The target was a nucleotidyltransferase domain-containing protein from Rhodobacterales. Its binding site spanned strands, helices and loops, and combined hydrophobic side chains with several acidic ones.

Target sequence: MRHIELPHEVQQLVELCKREMQATEVWLFGSRARGDHHEDSDYDLLAVVPDDAPADIDSPQAAFRLRRKSGAHADLLTARKTDFNEAKVVPTLFAHTIVTEGVRLDKGCPFTS

Starting antibody Fv: VH: EVQLLESGPGLVKPSQTLSLTCTVSGGSVSDSSFSWSWIRQHPGKGLEWIGYIDYDRSTQYNPSLKSRVAMSVDTSKNQFSLTLSSVTAADTAVYYCARADILDLRIRIWGQGTLVTVSS VL: DIQMTQSPSSLSASVGDRVTIACRASQSISNALNWYQQKPGKAPKLLIYAASKLQSGVPSRFSGSGSGTDFTLTISSVRPEDFATYFCQQIYSWPLTFGQGTKVDIK

Predicted structure:
Amino acid sequence: MRHIELPHEVQQLVELCKREMQATEVWLFGSRARGDHHEDSDYDLLAVVPDDAPADIDSPQAAFRLRRKSGAHADLLTARKTDFNEAKVVPTLFAHTIVTEGVRLDKGCPFTS
Amino acid sequence: EVQLLESGPGLVKPSQTLSLTCTVSGGSVSDSSFSWSWIRQHPGKGLEWIGYIDYDRSTQYNPSLKSRVAMSVDTSKNQFSLTLSSVTAADTAVYYCARADILDLRIRIWGQGTLVTVSS
Amino acid sequence: DIQMTQSPSSLSASVGDRVTIACRASQSISNALNWYQQKPGKAPKLLIYAASKLQSGVPSRFSGSGSGTDFTLTISSVRPEDFATYFCQQIYSWPLTFGQGTKVDIK
């Protein structure tokens, strides 16, 4: 497990995903997760939400609102839990890349305070 | 109401480079939720996936075309483009640009298609 | 490359008939299969994704089933607007590949 140092505003975005989207998983992916980023690269996040969460909880408008509230230089994708679990075993799909290269941010990873 | 529109020449001579551009309206080529694809349909035949380019400029190309194909994104014009070099009559097809969801690759938005004929 | 073979290549149906189209992959593709409908002069339209999930806005008379190598698209009661060509597409491995198509004509 890699330890990733996160800006405060990205940490806030992770907590907003958990609190306001009911996200049960939040993944960092892309160059920041691989370690091949440059210093002004965006943080790429995926929030996995329960299948039974309200239909609009993970809408594009909701994702945009949470990005704005956090102030993070981040992209935020969302997926429902069953869709994510089915996709992660298909080599061409992004969920597969995320589980092989990504970092879980929703669990007790040590963040610097 | 995202719309995609292909543009480029309808007639290309053999050995030349085919260049097509897809203009995106109602959305952004920089949106990290999507990848930007080209698919072609040969006369009387089925569909052939050419490849995609995503917001991060990562590409996947059909190996049958890989040595001849390139894709690019122009964020200032909100466009993505295809070039195919050294064309022959076998490259005659209707070319579609398309937007695929990055997470599951389903294509929910297609351009109207543009016929490209390769002929002397 | 994963070859996708559809059967039949064409069929005729009357309005109200149940129509079934088969798609076979040359190797297992899990549930990584989409179905598209194409009418003459138009771009394809997504009907089914992940083998069995109905795309938003698609009538419930369309359904998909199967996993692994054998997949089926079913139209429970065909309507005049359903006369078109249907394509399956595997998305399991690169390059993404389509079946050759099944033309559904009015009898």

All structures and binding outcomes described here were computed, and none was measured experimentally. Numbering is sequential along each chain; binder residues are marked VH or VL, and unmarked residues belong to the target.

In the starting design, the first incumbent, VH Ile102 and VH Leu103 of CDR-H3 lay against Phe94. CDR-L3 covered Val90 to Thr92, while VL Lys53 formed salt bridges with Asp83 and Glu86.

Trial 1, VL N31S, left predicted binding essentially unchanged. This CDR-L1 asparagine had only grazed Glu86, and serine made no lasting contact, so little seemed to depend on it. The incumbent stayed.

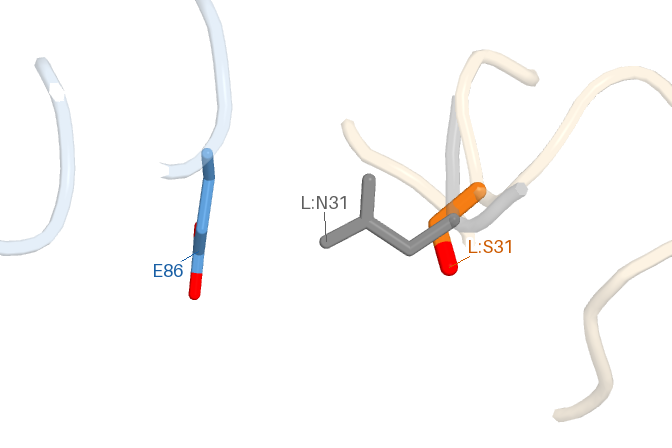
VL N31S beside Glu86, with the old side chain gray, the new one orange and the target's residues blue. Here and below, any dashes link polar atoms that lie close in one sampled model; the text counts only contacts that most of the models share.

Trial 2, VH D104N, ranked about level with the incumbent and was not kept. Both side chains merely brushed Leu93 from CDR-H3, suggesting that the negative charge mattered little in this background.

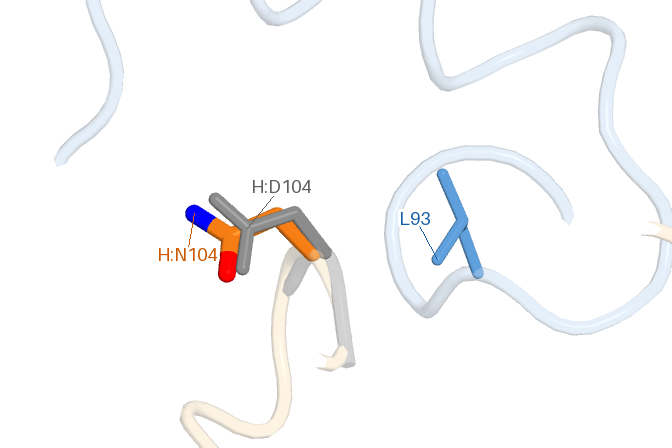
VH D104N near the target's Leu93.

In trial 3, VL S93F greatly reduced predicted binding and was discarded. The CDR-L3 serine had scarcely reached Thr92. A bulky ring may have disturbed the loop, but the variant could not be placed reliably on the target, leaving the cause uncertain.

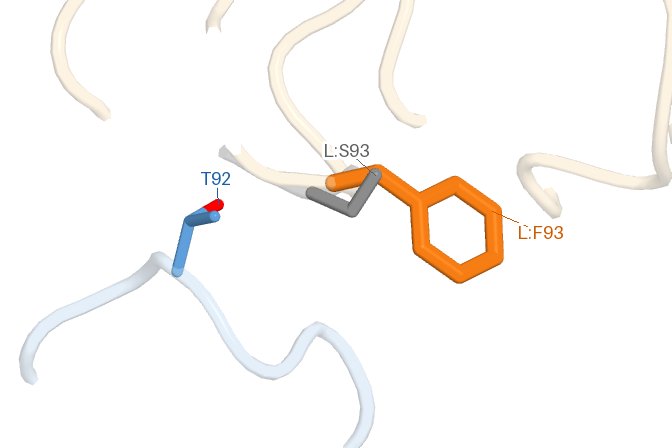
VL S93F near the target's Thr92, with the variant laid onto the earlier design's pose.

Trial 4, VH I102R, gave much higher predicted affinity and became the incumbent. Arginine, whose charged tip sits on a long aliphatic stem, rested against Phe94 as isoleucine had. The gain appeared next door: VH Leu103 now formed backbone-to-backbone hydrogen bonds with Phe94 and Ala95 and nestled against Ala95. This reseating of CDR-H3 probably outweighed the loss of the VL Lys53 salt bridge to Asp83 and the VL Tyr92 contact with Val90.

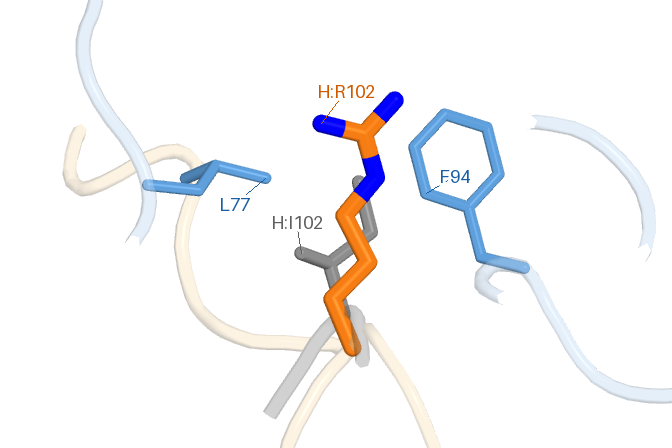
VH I102R with the target's Leu77 and Phe94.

Predicted binding was about the same after trial 5, VH S32Y. The CDR-H1 serine had hydrogen-bonded to Asp75; tyrosine instead lay along Asp75, Leu76 and Leu77 and bonded to the Leu76 backbone. The exchange apparently balanced out, and serine was retained.

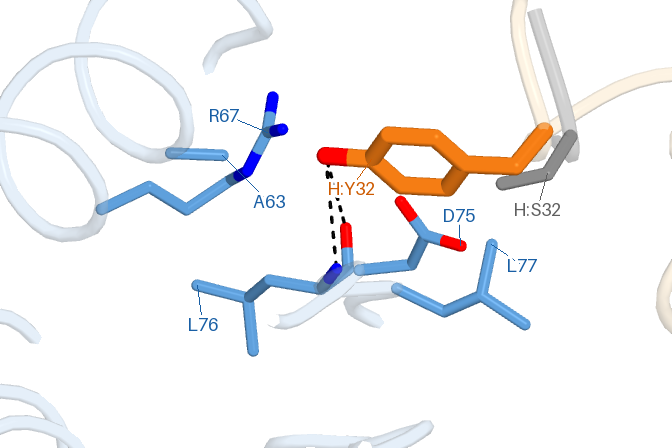
VH S32Y with the target's Asp75, Leu76 and Leu77.

Trial 6, VH L103Q, ranked far lower than the incumbent. Glutamine found a hydrogen bond to the Thr78 backbone but surrendered leucine's packing and backbone bonds at Phe94 and Ala95. Asp83 also lost its links to VH Arg106 and VL Tyr49. A polar amide seemed a poor match for this hydrophobic patch, and leucine stayed.

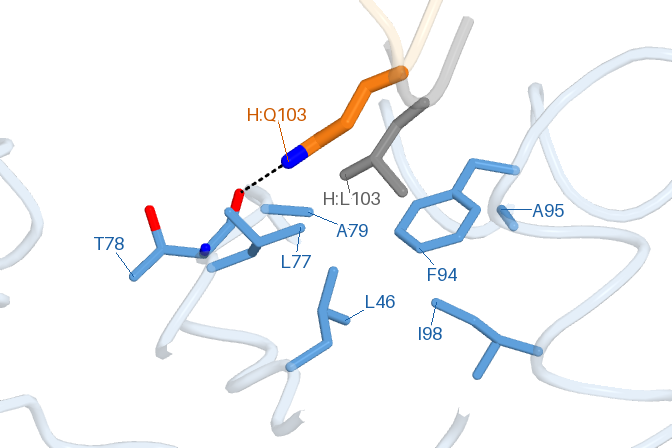
VH L103Q among the target's Thr78, Phe94, Ala95 and their neighbors.

VH D104Y, in trial 7, was expected to hurt binding badly and was rejected. Aspartate had only skimmed Ala87 and Leu93, whereas tyrosine pressed against Asp83. Accommodating the ring apparently shifted the loop: the backbone bond to Phe94 passed from VH Leu103 to VH Arg102, and the one to Ala95 disappeared.

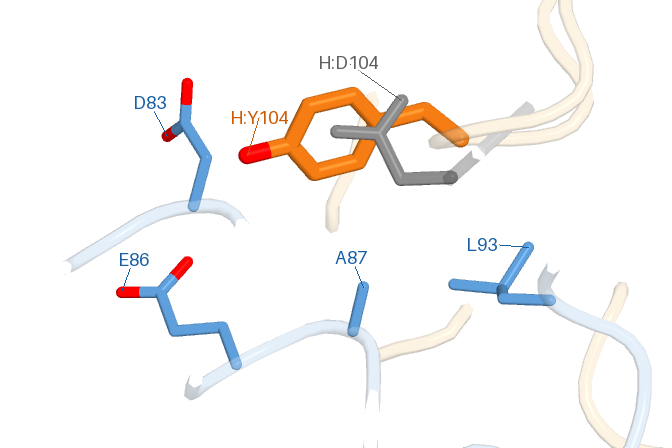
VH D104Y with the target's Asp83, Glu86, Ala87 and Leu93.

Trial 8, VH R102N, lowered predicted affinity sharply and was dropped. Asparagine still touched Phe94, but VH Leu103 lost its backbone bonds and its own packing against that residue. New contacts from VH Tyr55 to Asp44 and Phe94 evidently did not compensate.

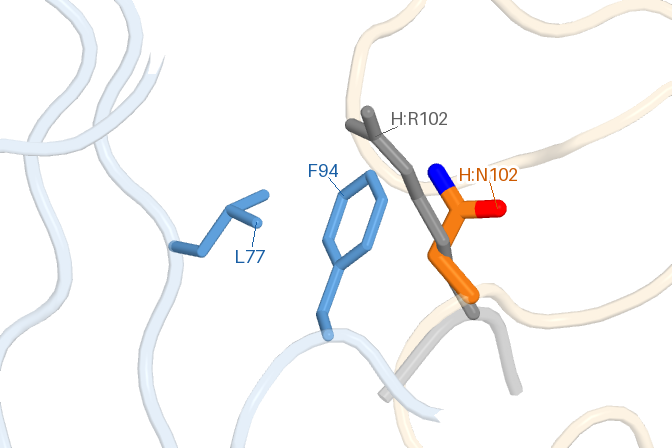
VH R102N with the target's Leu77 and Phe94.

Trial 9, VH R102M, also ranked far lower, so arginine remained. Methionine preserved the Phe94 contact, yet the backbone bonds of VH Leu103 again vanished. A long, flexible chain thus seemed insufficient, although the contacts did not reveal what arginine's charged tip contributed.

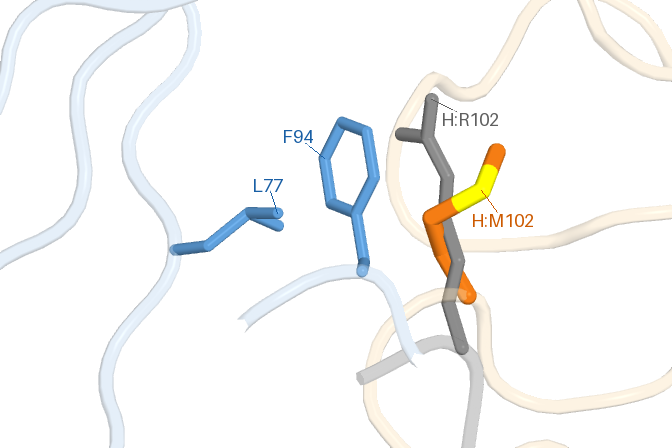
VH R102M with the target's Leu77 and Phe94.

With VH L103S in trial 10, predicted binding was greatly reduced, and the incumbent stood. Leucine's hold on Phe94 and Ala95 gave way to a glancing contact with Leu93, and VH Arg106 and VL Tyr49 again released Asp83. Together with the glutamine result, this suggested a need for hydrophobic bulk.

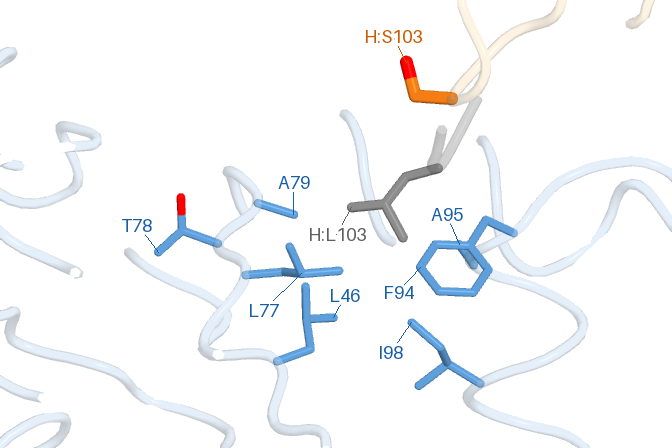
VH L103S among the target's Leu77, Phe94, Ala95 and their neighbors.

Trial 11, VH S33F, improved predicted binding and joined VH I102R in the incumbent. Serine had hardly reached Leu77, whereas phenylalanine extended from CDR-H1 to meet Pro60, Ala63, Leu76, Leu77 and Thr78. The ring probably helped by burying a largely nonpolar surface that serine was too small to cover.

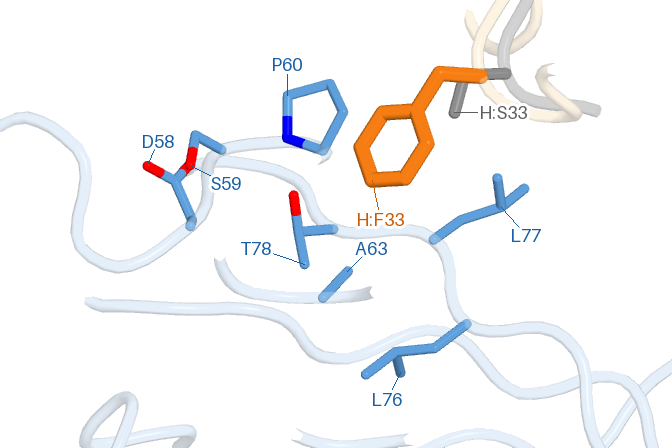
VH S33F with the target's Pro60, Ala63, Leu76, Leu77 and Thr78.

Predicted affinity was much lower in trial 12, VH F34M, which was set aside. The original phenylalanine had leaned on Pro60, but methionine found no stable partner. Neighboring VH Phe33 also lost Pro60, Ala63 and Thr78, suggesting that one ring helped position the other.

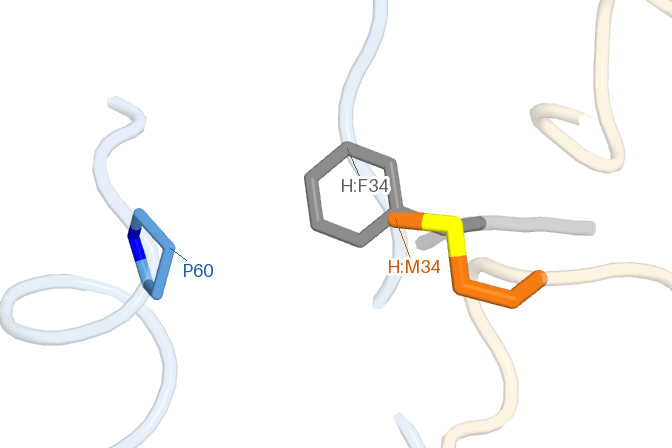
VH F34M beside the target's Pro60.

Trial 13, VH D31R, ranked far below the incumbent and was not adopted. Aspartate had lightly touched Pro60; arginine formed a salt bridge with Asp75 but also approached the positively charged Arg67. Repulsion, together with the withdrawal of VH Phe33 from Pro60, Ala63 and Thr78, plausibly cost more than the bridge returned.

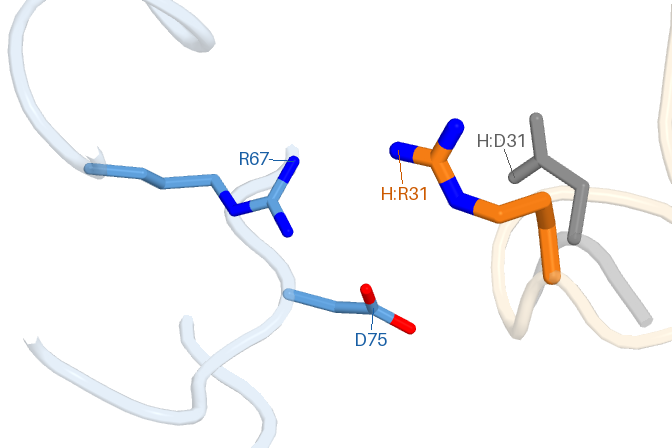
VH D31R near the target's Arg67 and Asp75, with the old binder laid onto the new pose.

In trial 14, VH D104M strongly reduced predicted binding, and aspartate was kept. Methionine, like aspartate, made only marginal contact with Ala87 and Leu93, and it also grazed Asp83. However, VH Leu103 lost its backbone bonds. As with tyrosine, a larger side chain here seemed to unsettle its neighbor.

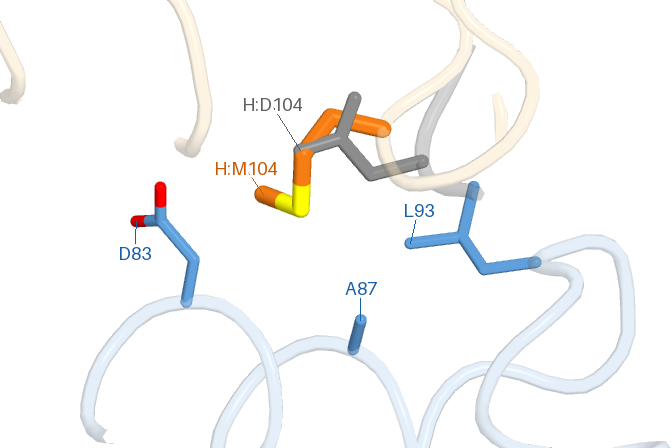
VH D104M with the target's Asp83, Ala87 and Leu93.

Trial 15, VH S32R, was expected to hurt binding severely and was rejected. Serine's hydrogen bond to Asp75 became a salt bridge, again bringing positive charge close to Arg67. VH Phe33 lost Thr78, and VH Leu103 lost Ala95. Because tyrosine had been tolerated here, charge was a likelier cause than size, though that earlier substitution preceded the arrival of VH Phe33.

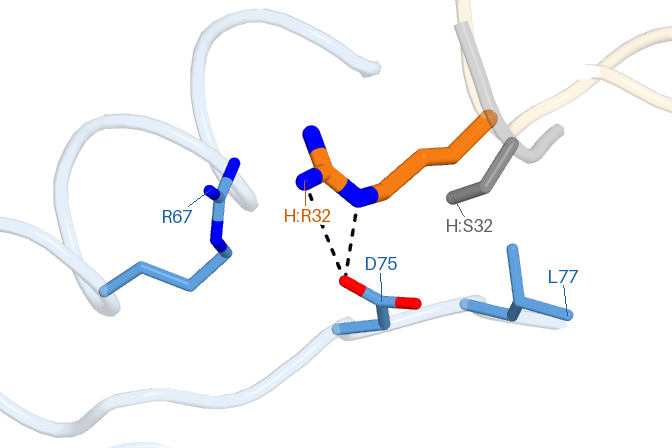
VH S32R with the target's Arg67, Asp75 and Leu77.

Trial 16, VH R102V, gave far lower predicted affinity and was not retained. Valine kept the Phe94 contact and bonded to its backbone, but VH Leu103 lost its own bond there, and VH Phe33 parted from Ala63 and Thr78. The short, branched residue apparently altered how both loops sat.

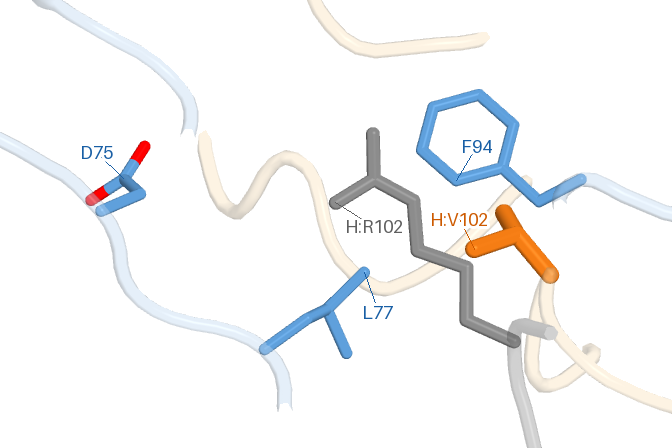
VH R102V with the target's Asp75, Leu77 and Phe94.

The best design overall carried VH S33F/I102R. It ranked far higher than the starting Fv, and its interface was predicted with confidence.

Final sequence: VH: EVQLLESGPGLVKPSQTLSLTCTVSGGSVSDSFFSWSWIRQHPGKGLEWIGYIDYDRSTQYNPSLKSRVAMSVDTSKNQFSLTLSSVTAADTAVYYCARADRLDLRIRIWGQGTLVTVSS VL: DIQMTQSPSSLSASVGDRVTIACRASQSISNALNWYQQKPGKAPKLLIYAASKLQSGVPSRFSGSGSGTDFTLTISSVRPEDFATYFCQQIYSWPLTFGQGTKVDIK

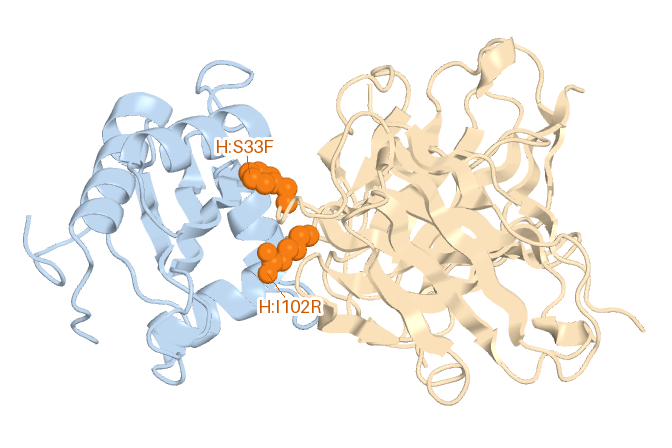
The whole final complex, with the target pale blue, the binder pale orange and the VH S33F/I102R side chains as orange spheres.

For this target, the predictions favored a CDR-H3 seated so that hydrophobic VH Leu103 lay against Phe94 and Ala95 and bonded to their backbone. Of the residues tried at VH 102, only arginine supported that arrangement, although all touched Phe94. A small polar residue suited VH 104. In CDR-H1, the predictions favored aromatic rings at VH 33 and VH 34 over the surface around Pro60, with VH Ser32 bonding to Asp75. VH Arg106 and the framework residue VL Tyr49 engaged Asp83, while VH Leu105, VL Ala32, VL Ile91, VL Tyr92 and VL Trp94 covered Val90 to Leu93, though none of these was varied.

The predictions disfavored polar replacements at VH 103, bulky residues at VH 104 or VL 93, and arginine at VH 31 or VH 32, where reaching Asp75 also meant approaching Arg67. A new contact appeared worthwhile only when the main existing anchors stayed in place.